The target is a copper chaperone from a Betaproteobacteria bacterium.

Target sequence: MKTLVVAIEGMHCDGCAGTIQGLLAVEDGIKASTVSFKEGRARVLYDPAVIGESRIVAAIEKAGYKVVSAA

Starting nanobody (VHH), numbered sequentially along the chain: QVQLQESGGGLVQAGGSLRLSCAASGSIASAVFLTWYRQAPGKQREWVATMESSGTTRYASSVEGRFTLSRDNAKNTVYLQMNSLKPEDTAVYYCNLELMYDEYWGQGTQVTVSS

Computed backbone of the complex, before any changes:
């Protein structure tokens, strides 16, 4: 298990955070996630044998949000 | 800095129950994730269960329906209720607290399930 912190641009309300969290929750290999509208960040607990960082970033960007960093 | 101390481990017969506690030296209210892991001898550490900041709980398929996460914010303590224990649940159980940028681990508590 690994954790990824993703900085996200384009969140303007708690509804955006909820949308992103919902998209992450359906990805195989993501065990838990928290998205903070106020901090513009998400923390993602994932299984690197099932899903990689690039897929997590792609899921967020596909929803129309810009990932400015991931570590 | 937050210190975590697990307790409640021990020897139990298959089919039995144990309740693990994880006491934090500080507030757990800002926790992003409260997680239990386990590690059996010679095996990789395995994710068991996580409570998200919302209170939503998630479980590994091997323990779902048998284990229950809970917390008591007044006591800054996380609990893992383990029911219907099996020999394959034998492991050292570790409590983990994650904030947005920080992570803390307990030292572990041994759970041994005999057949």
């Amino acid at each position: 298990m690994k954790t990824l912190v993703v900085a996200i641009e384009g969140m303007h309300c708690d509804g955006c955070a909820g949308t992103i969290q919902g998209l992450l929750a359906v990805e195989d290999g993501i065990k838990a996630s928290t998205v903070s509208f106020k901090e513009g960040r998400a923390r993602v607990l994932y299984d690197p044998a099932v899903i990689g960082e690039s897929r997590i970033v792609a899921a967020i960007e596909k929803a129309g949000y810009k990932v400015v960093s991931a570590a | 800095q937050v210190q975590l101390q697990e307790s409640g481990g021990g020897l139990v017969q298959a089919g039995g129950s144990l309740r693990l506690s994880c006491a934090a030296s500080g507030s757990i209210a800002s926790a992003v994730f409260l997680t239990w892991y386990r590690q059996a001898p010679g095996k990789q550490r395995e994710w068991v269960a996580t409570m998200e900041s919302s209170g939503t709980t998630r479980y590994a398929s091997s323990v779902e329906g048998r284990f229950t996460l809970s917390r008591d914010n007044a006591k800054n303590t996380v609990y893992l209720q383990m029911n219907s224990l099996k020999p394959e649940d034998t492991a050292v159980y570790y409590c983990n607290l994650e904030l947005m940028y920080d992570e803390y681990w307990g030292q572990g508590t041994q759970v041994t399930v005999s057949s």

All structures described here, and all gains, losses and neutral effects, are computed estimates rather than measurements.

Round 1 combines Glu52Thr in the binder's CDR2 with Met100Glu in CDR3, and the pair is predicted to be neutral. In the parent, Glu52 hydrogen-bonds to target Gln21 and the backbone of target Ser33, whereas the shorter threonine only grazes target Ala32 and Ser33. Met100 lies against target Arg41 and Arg43, with a backbone hydrogen bond to the latter. Glu100 instead forms a salt bridge with Arg43, while binder Glu98 loses its own. One acid may simply replace another at this arginine, although the two substitutions cannot be judged separately. The starting design remains the parent.

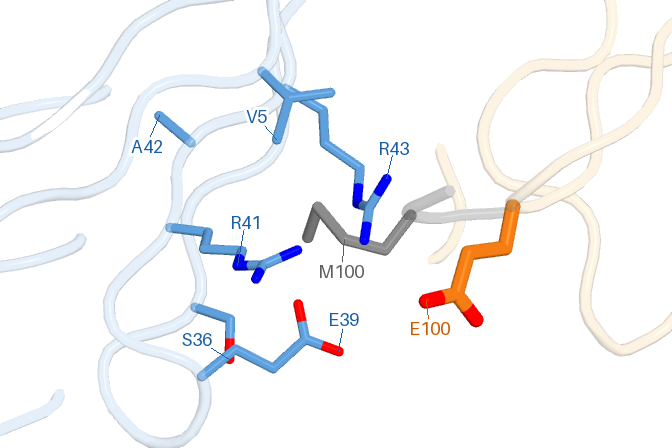
Met100Glu is shown with the old side chain in gray, the new one in orange and target residues, including Glu39, Arg41 and Arg43, in blue. Dashes in these pictures mark polar contacts in a single prediction; the description keeps to bonds found in a majority of the models.

In round 2, Phe33Asn in CDR1 and Tyr101Met in CDR3 together rank worse than the parent. Phe33 covers target Ala32, Ser33, Arg43 and Leu45, all on strands, while Tyr101 contacts target Val5 and hydrogen-bonds to target Arg41. The variant cannot be placed reliably, so its contacts are unknown. Losing either aromatic ring could plausibly cost packing, and neither substitution is kept.

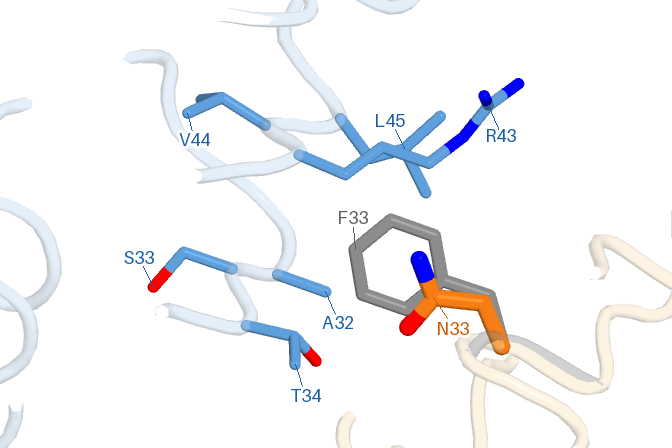
Phe33Asn is overlaid on the parent's pose beside target Ala32, Ser33, Arg43 and Leu45.

Round 3 tests Asp102Ser in CDR3, and predicted affinity is essentially unchanged. Both aspartate and serine make only marginal contact with target Arg43, which suggests that a negative charge at this peripheral position contributes little. The parent is retained.

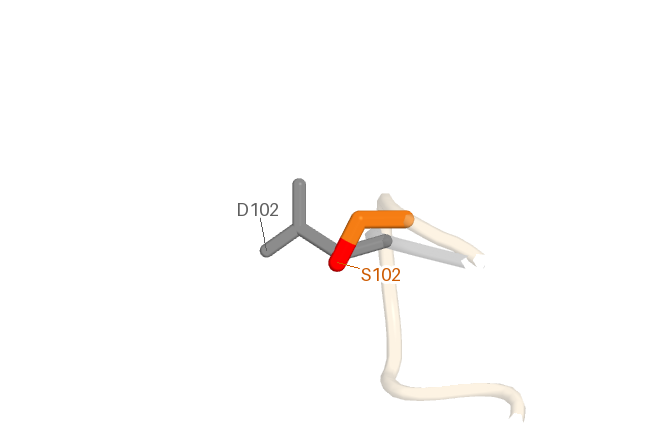
Asp102Ser is shown with no target residue near enough to be drawn.

Round 4 pairs Glu52Gln with Asp102Trp, a combination predicted to weaken binding. Glutamine removes the charge from a side chain that hydrogen-bonds to target Gln21 and Ser33, and tryptophan adds bulk at the fringe of the contact with target Arg43. Either could be responsible, but no dependable model of the complex emerges to distinguish them. Both are discarded.

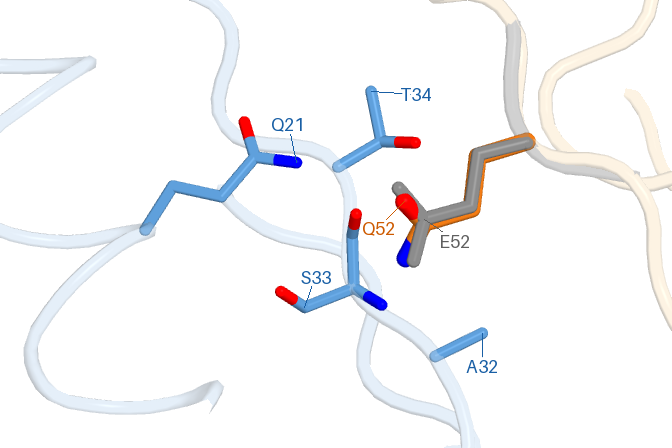
Glu52Gln is superimposed on the parent's pose near target Gln21, Ala32, Ser33 and Thr34.

Round 5 introduces Glu98Asp and Tyr101Thr, both in CDR3, and predicted affinity increases. Asp98 keeps the packing and salt bridge with target Arg43 but gives up the hydrogen bond to target Thr3. Thr101 still touches target Arg41, without the tyrosine's hydrogen bond or its contact with target Val5. Elsewhere, binder Met100 gains contacts with target Glu39 and Ala42, and binder Glu103 forms a salt bridge with target Arg43. The smaller side chains may let the loop settle more closely around this arginine, though neither can be credited alone. The double variant becomes the parent.

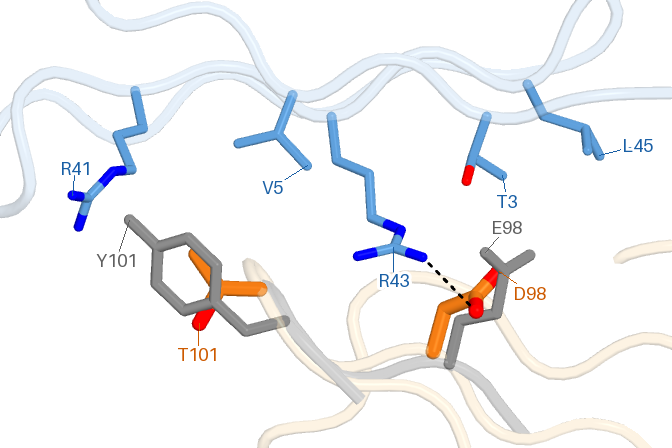
Glu98Asp and Tyr101Thr are shown with target Thr3, Val5, Arg41, Arg43 and Leu45.

In round 6, Phe33Asn alone is predicted to be strongly deleterious. The parent's ring rests on target Ala32, Ser33, Arg43, Val44 and Leu45, a patch with considerable nonpolar surface. The variant's binding mode is uncertain, but a short, polar amide probably covers this patch poorly and is costly to remove from water. Phe33 stays in the parent.

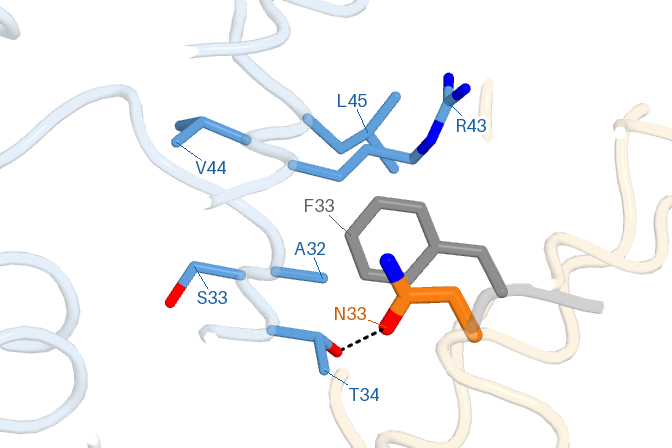
Phe33Asn is shown among target Ala32, Ser33, Arg43, Val44 and Leu45.

Thr101Trp, tested in round 7, ranks far worse and is dropped. Thr101 sits against target Arg41, and no trustworthy arrangement is found for the tryptophan variant. Since the starting design accommodates tyrosine here, aromatic rings are not excluded as such. The larger indole may instead be incompatible with the way CDR3 sits after round 5.

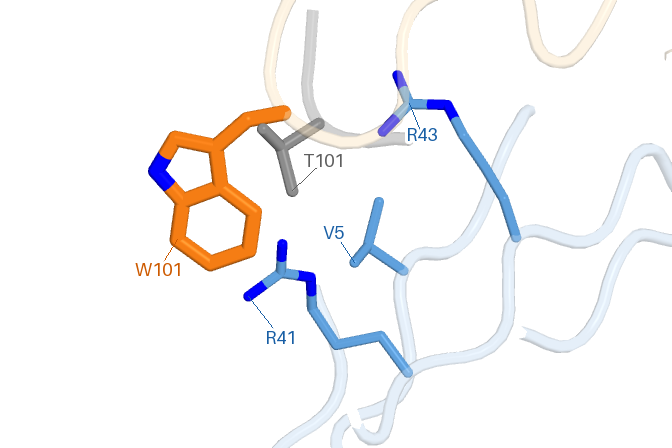
Thr101Trp is shown next to target Val5, Arg41 and Arg43.

Round 8 makes the substitution Asp98Trp, and predicted affinity decreases sharply. Asp98 forms a salt bridge with target Arg43, as glutamate does in the starting design. Tryptophan cannot supply that charge and needs much more room. Both factors may matter, although the modelled complex is too uncertain to show new contacts. The parent keeps Asp98.

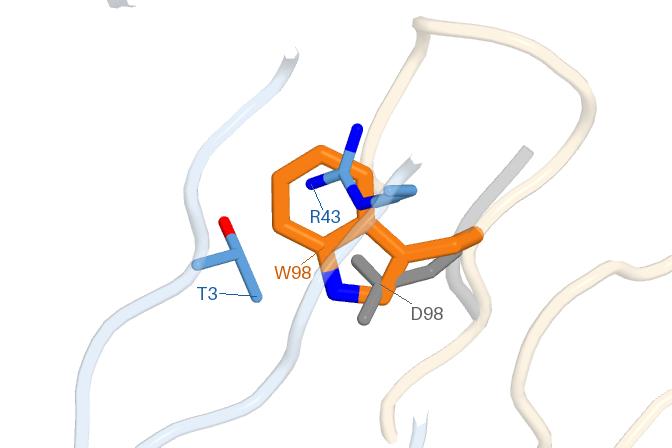
Asp98Trp is laid onto the parent's pose beside target Thr3 and Arg43.

In round 9, Phe33Leu is predicted to strengthen binding greatly. Leucine retains the contacts with target Ala32, Ser33 and Arg43 but no longer reaches target Val44 and Leu45. At the same time, binder Val32 and Ser53 each gain a backbone hydrogen bond to target Thr34, and binder Glu52 gains packing against target Ser33. A reasonable inference is that a smaller side chain, still hydrophobic unlike asparagine, lets CDR1 and CDR2 approach this strand more closely. Leu33 is carried forward in the new parent.

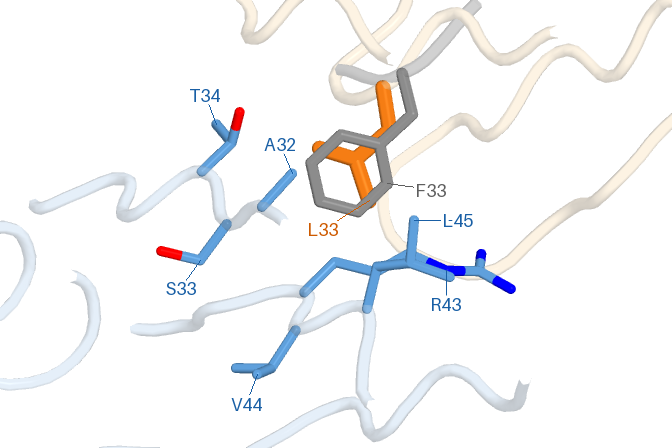
Phe33Leu is shown with target Ala32, Ser33, Thr34, Arg43, Val44 and Leu45.

Round 10 combines Leu99Gly and Met100Tyr in CDR3, and the variant ranks far worse. In the parent, both positions make backbone hydrogen bonds to target Arg43, and Met100 also lies against target Glu39, Arg41 and Ala42. The variant has no well-defined placement. Glycine could loosen the backbone that presents those bonds, or tyrosine could fit poorly, and this round cannot separate the two. Neither is adopted.

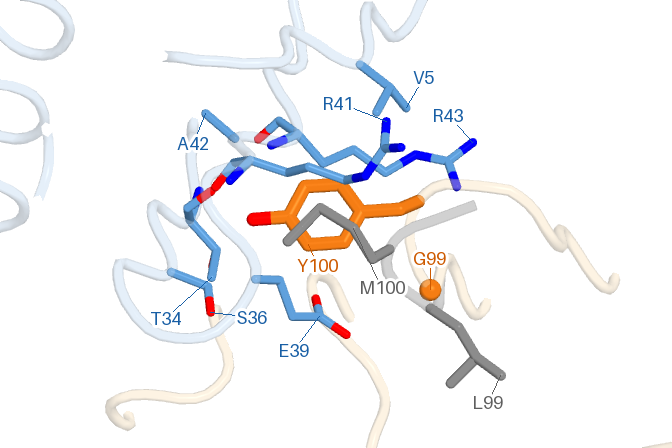
Leu99Gly and Met100Tyr are overlaid on the parent's pose near target Glu39, Arg41, Ala42 and Arg43.

Round 11 tests Glu52Arg, which is predicted to be highly deleterious. In the current parent, Glu52 contacts target Ala32 and Ser33 and hydrogen-bonds to the backbone of the latter. Arginine is longer, oppositely charged and unable to replace a carboxylate as a hydrogen-bond acceptor. These differences offer a likely explanation, without a reliable structure to confirm it. Glu52 is retained.

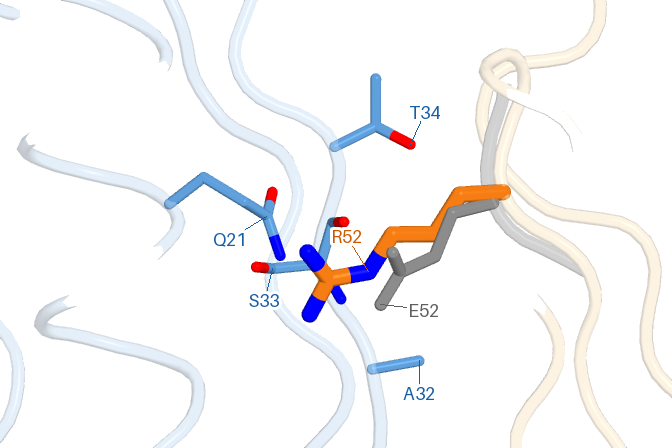
Glu52Arg is superimposed on the parent's pose with target Gln21, Ala32, Ser33 and Thr34.

With Thr50Trp in CDR2, round 12 gives a large decrease in predicted affinity. Thr50 rests directly against target Ala32, and contact between such small residues suggests little spare room. An indole would probably push the surfaces apart, though the variant's position on the target is unresolved. The parent is unchanged.

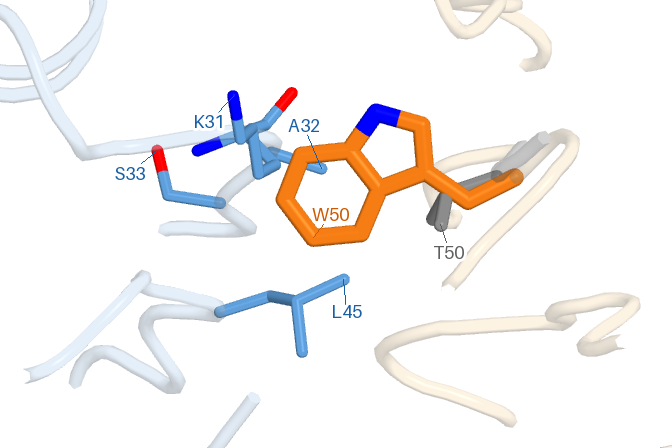
Thr50Trp is laid onto the parent's pose beside target Lys31, Ala32, Ser33 and Leu45.

Round 13 pairs Val32Ile in CDR1 with Thr50Phe, and together they are predicted to weaken binding substantially. Both enlarge side chains already in contact, binder Val32 with target Thr34 and Arg43, and binder Thr50 with target Ala32. No convincing complex is obtained. Crowding at position 50 would agree with round 12, but a contribution from isoleucine cannot be excluded. The pair is rejected.

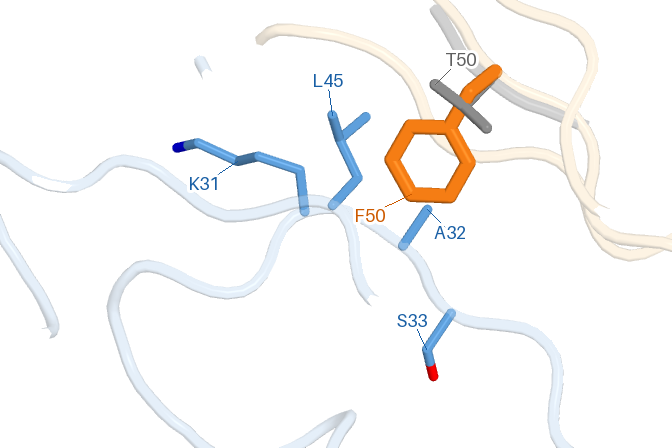
Thr50Phe is overlaid on the parent's pose near target Lys31, Ala32, Ser33 and Leu45.

In round 14, Met100Trp is predicted to be beneficial. Tryptophan preserves methionine's contacts with target Glu39, Arg41, Ala42 and Arg43, along with the backbone hydrogen bond to Arg43, and extends to target Thr34 and Ser36. Binder Leu33 loses its contact with target Ala32. This part of the target appears to have room for a broad, flat ring, and the added coverage probably outweighs that loss. Aromatic bulk at position 100 is therefore unlikely to explain round 10 by itself. Trp100 joins the parent.

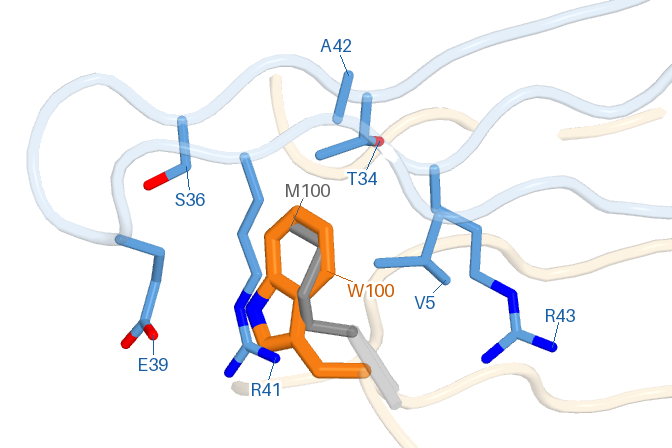
Met100Trp is shown with target Thr34, Ser36, Glu39, Arg41, Ala42 and Arg43.

Round 15 introduces Val32Leu in the binder, and the design ranks worse. Leucine makes the same contacts as valine, touching target Thr34 and Arg43 and keeping the backbone hydrogen bond to Thr34, so the local contacts do not explain the result. Elsewhere, binder Leu33 regains target Ala32, but binder Trp100 loses target Thr34 and the binder's framework Trp47 loses target Leu45. The longer side chain may shift the interface a little. Val32 is kept.

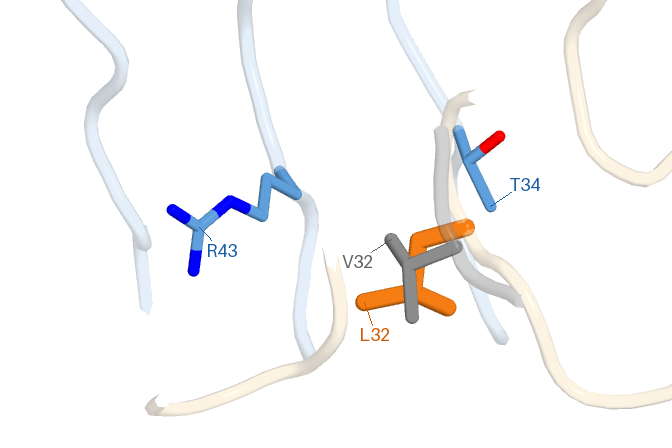
Val32Leu is shown beside target Thr34 and Arg43.

In round 16, the binder substitution Leu33Met decreases predicted affinity. Leucine touches target Ser33 and Arg43, whereas methionine keeps Arg43, loses Ser33 and reaches target Ala32 and Leu45. Phenylalanine also reaches Leu45 and also ranks below leucine, so extra reach here seems less useful than a compact fit. Methionine's flexibility may add a further cost. The substitution is not retained.

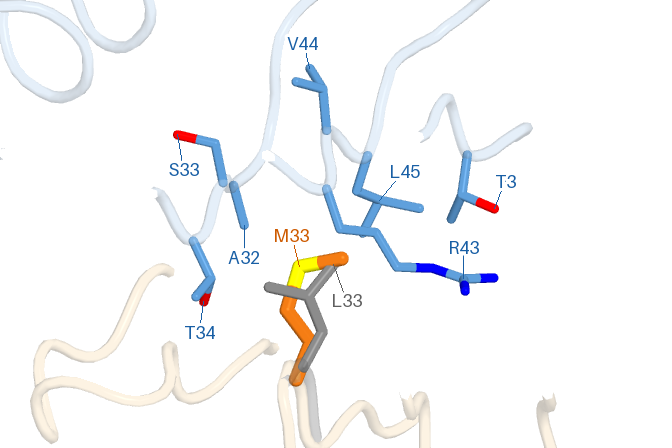
Leu33Met is shown among target Ala32, Ser33, Arg43 and Leu45.

The best design is the one from round 14, which carries Phe33Leu, Glu98Asp, Met100Trp and Tyr101Thr. It ranks far better than the starting nanobody, and its interface is modelled with confidence.

Final sequence: QVQLQESGGGLVQAGGSLRLSCAASGSIASAVLLTWYRQAPGKQREWVATMESSGTTRYASSVEGRFTLSRDNAKNTVYLQMNSLKPEDTAVYYCNLDLWTDEYWGQGTQVTVSS

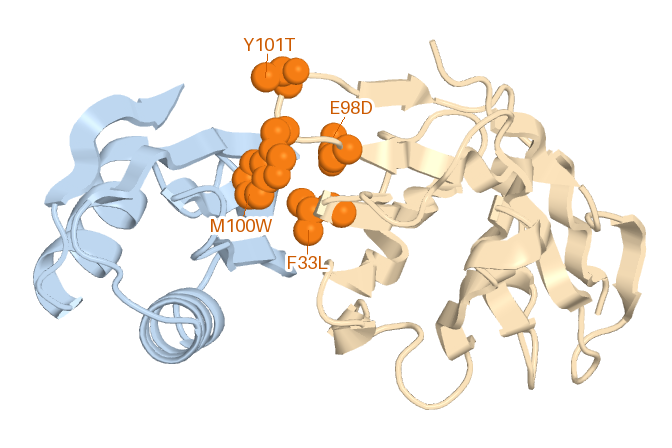
The final complex is shown with the target in pale blue, the binder in pale orange and the side chains that differ from the start as orange spheres.

The predictions favor a binder that surrounds target Arg43 and lies close to the strand running from target Lys31 to Thr34. In CDR3, this means an acidic side chain at position 98 for the salt bridge, and a loop shape that lets Leu99, Trp100 and Asp102 make backbone hydrogen bonds to that arginine. Position 100 is where added bulk pays off, with tryptophan spreading across target Thr34, Ser36, Glu39 and Arg41 to Arg43. Aspartate at 98 and threonine at 101 are favored as a pair, while position 102 accepts serine in the starting design.

Along the strand, the predictions favor compact binder side chains: valine at 32, hydrophobic leucine at 33 and threonine at 50. These accompany backbone hydrogen bonds from binder Val32 and Ser53 to target Thr34, and a hydrogen bond between binder Glu52 and the backbone of target Ser33. The binder's framework residues Tyr37 and Trp47, which are not varied, add aromatic packing against target Met1. The predictions disfavor asparagine or methionine at binder position 33, leucine at 32, arginine at 52, large rings at 50, and tryptophan at 98 or 101. Glycine at 99 is also suspect, although it is tested only alongside another substitution.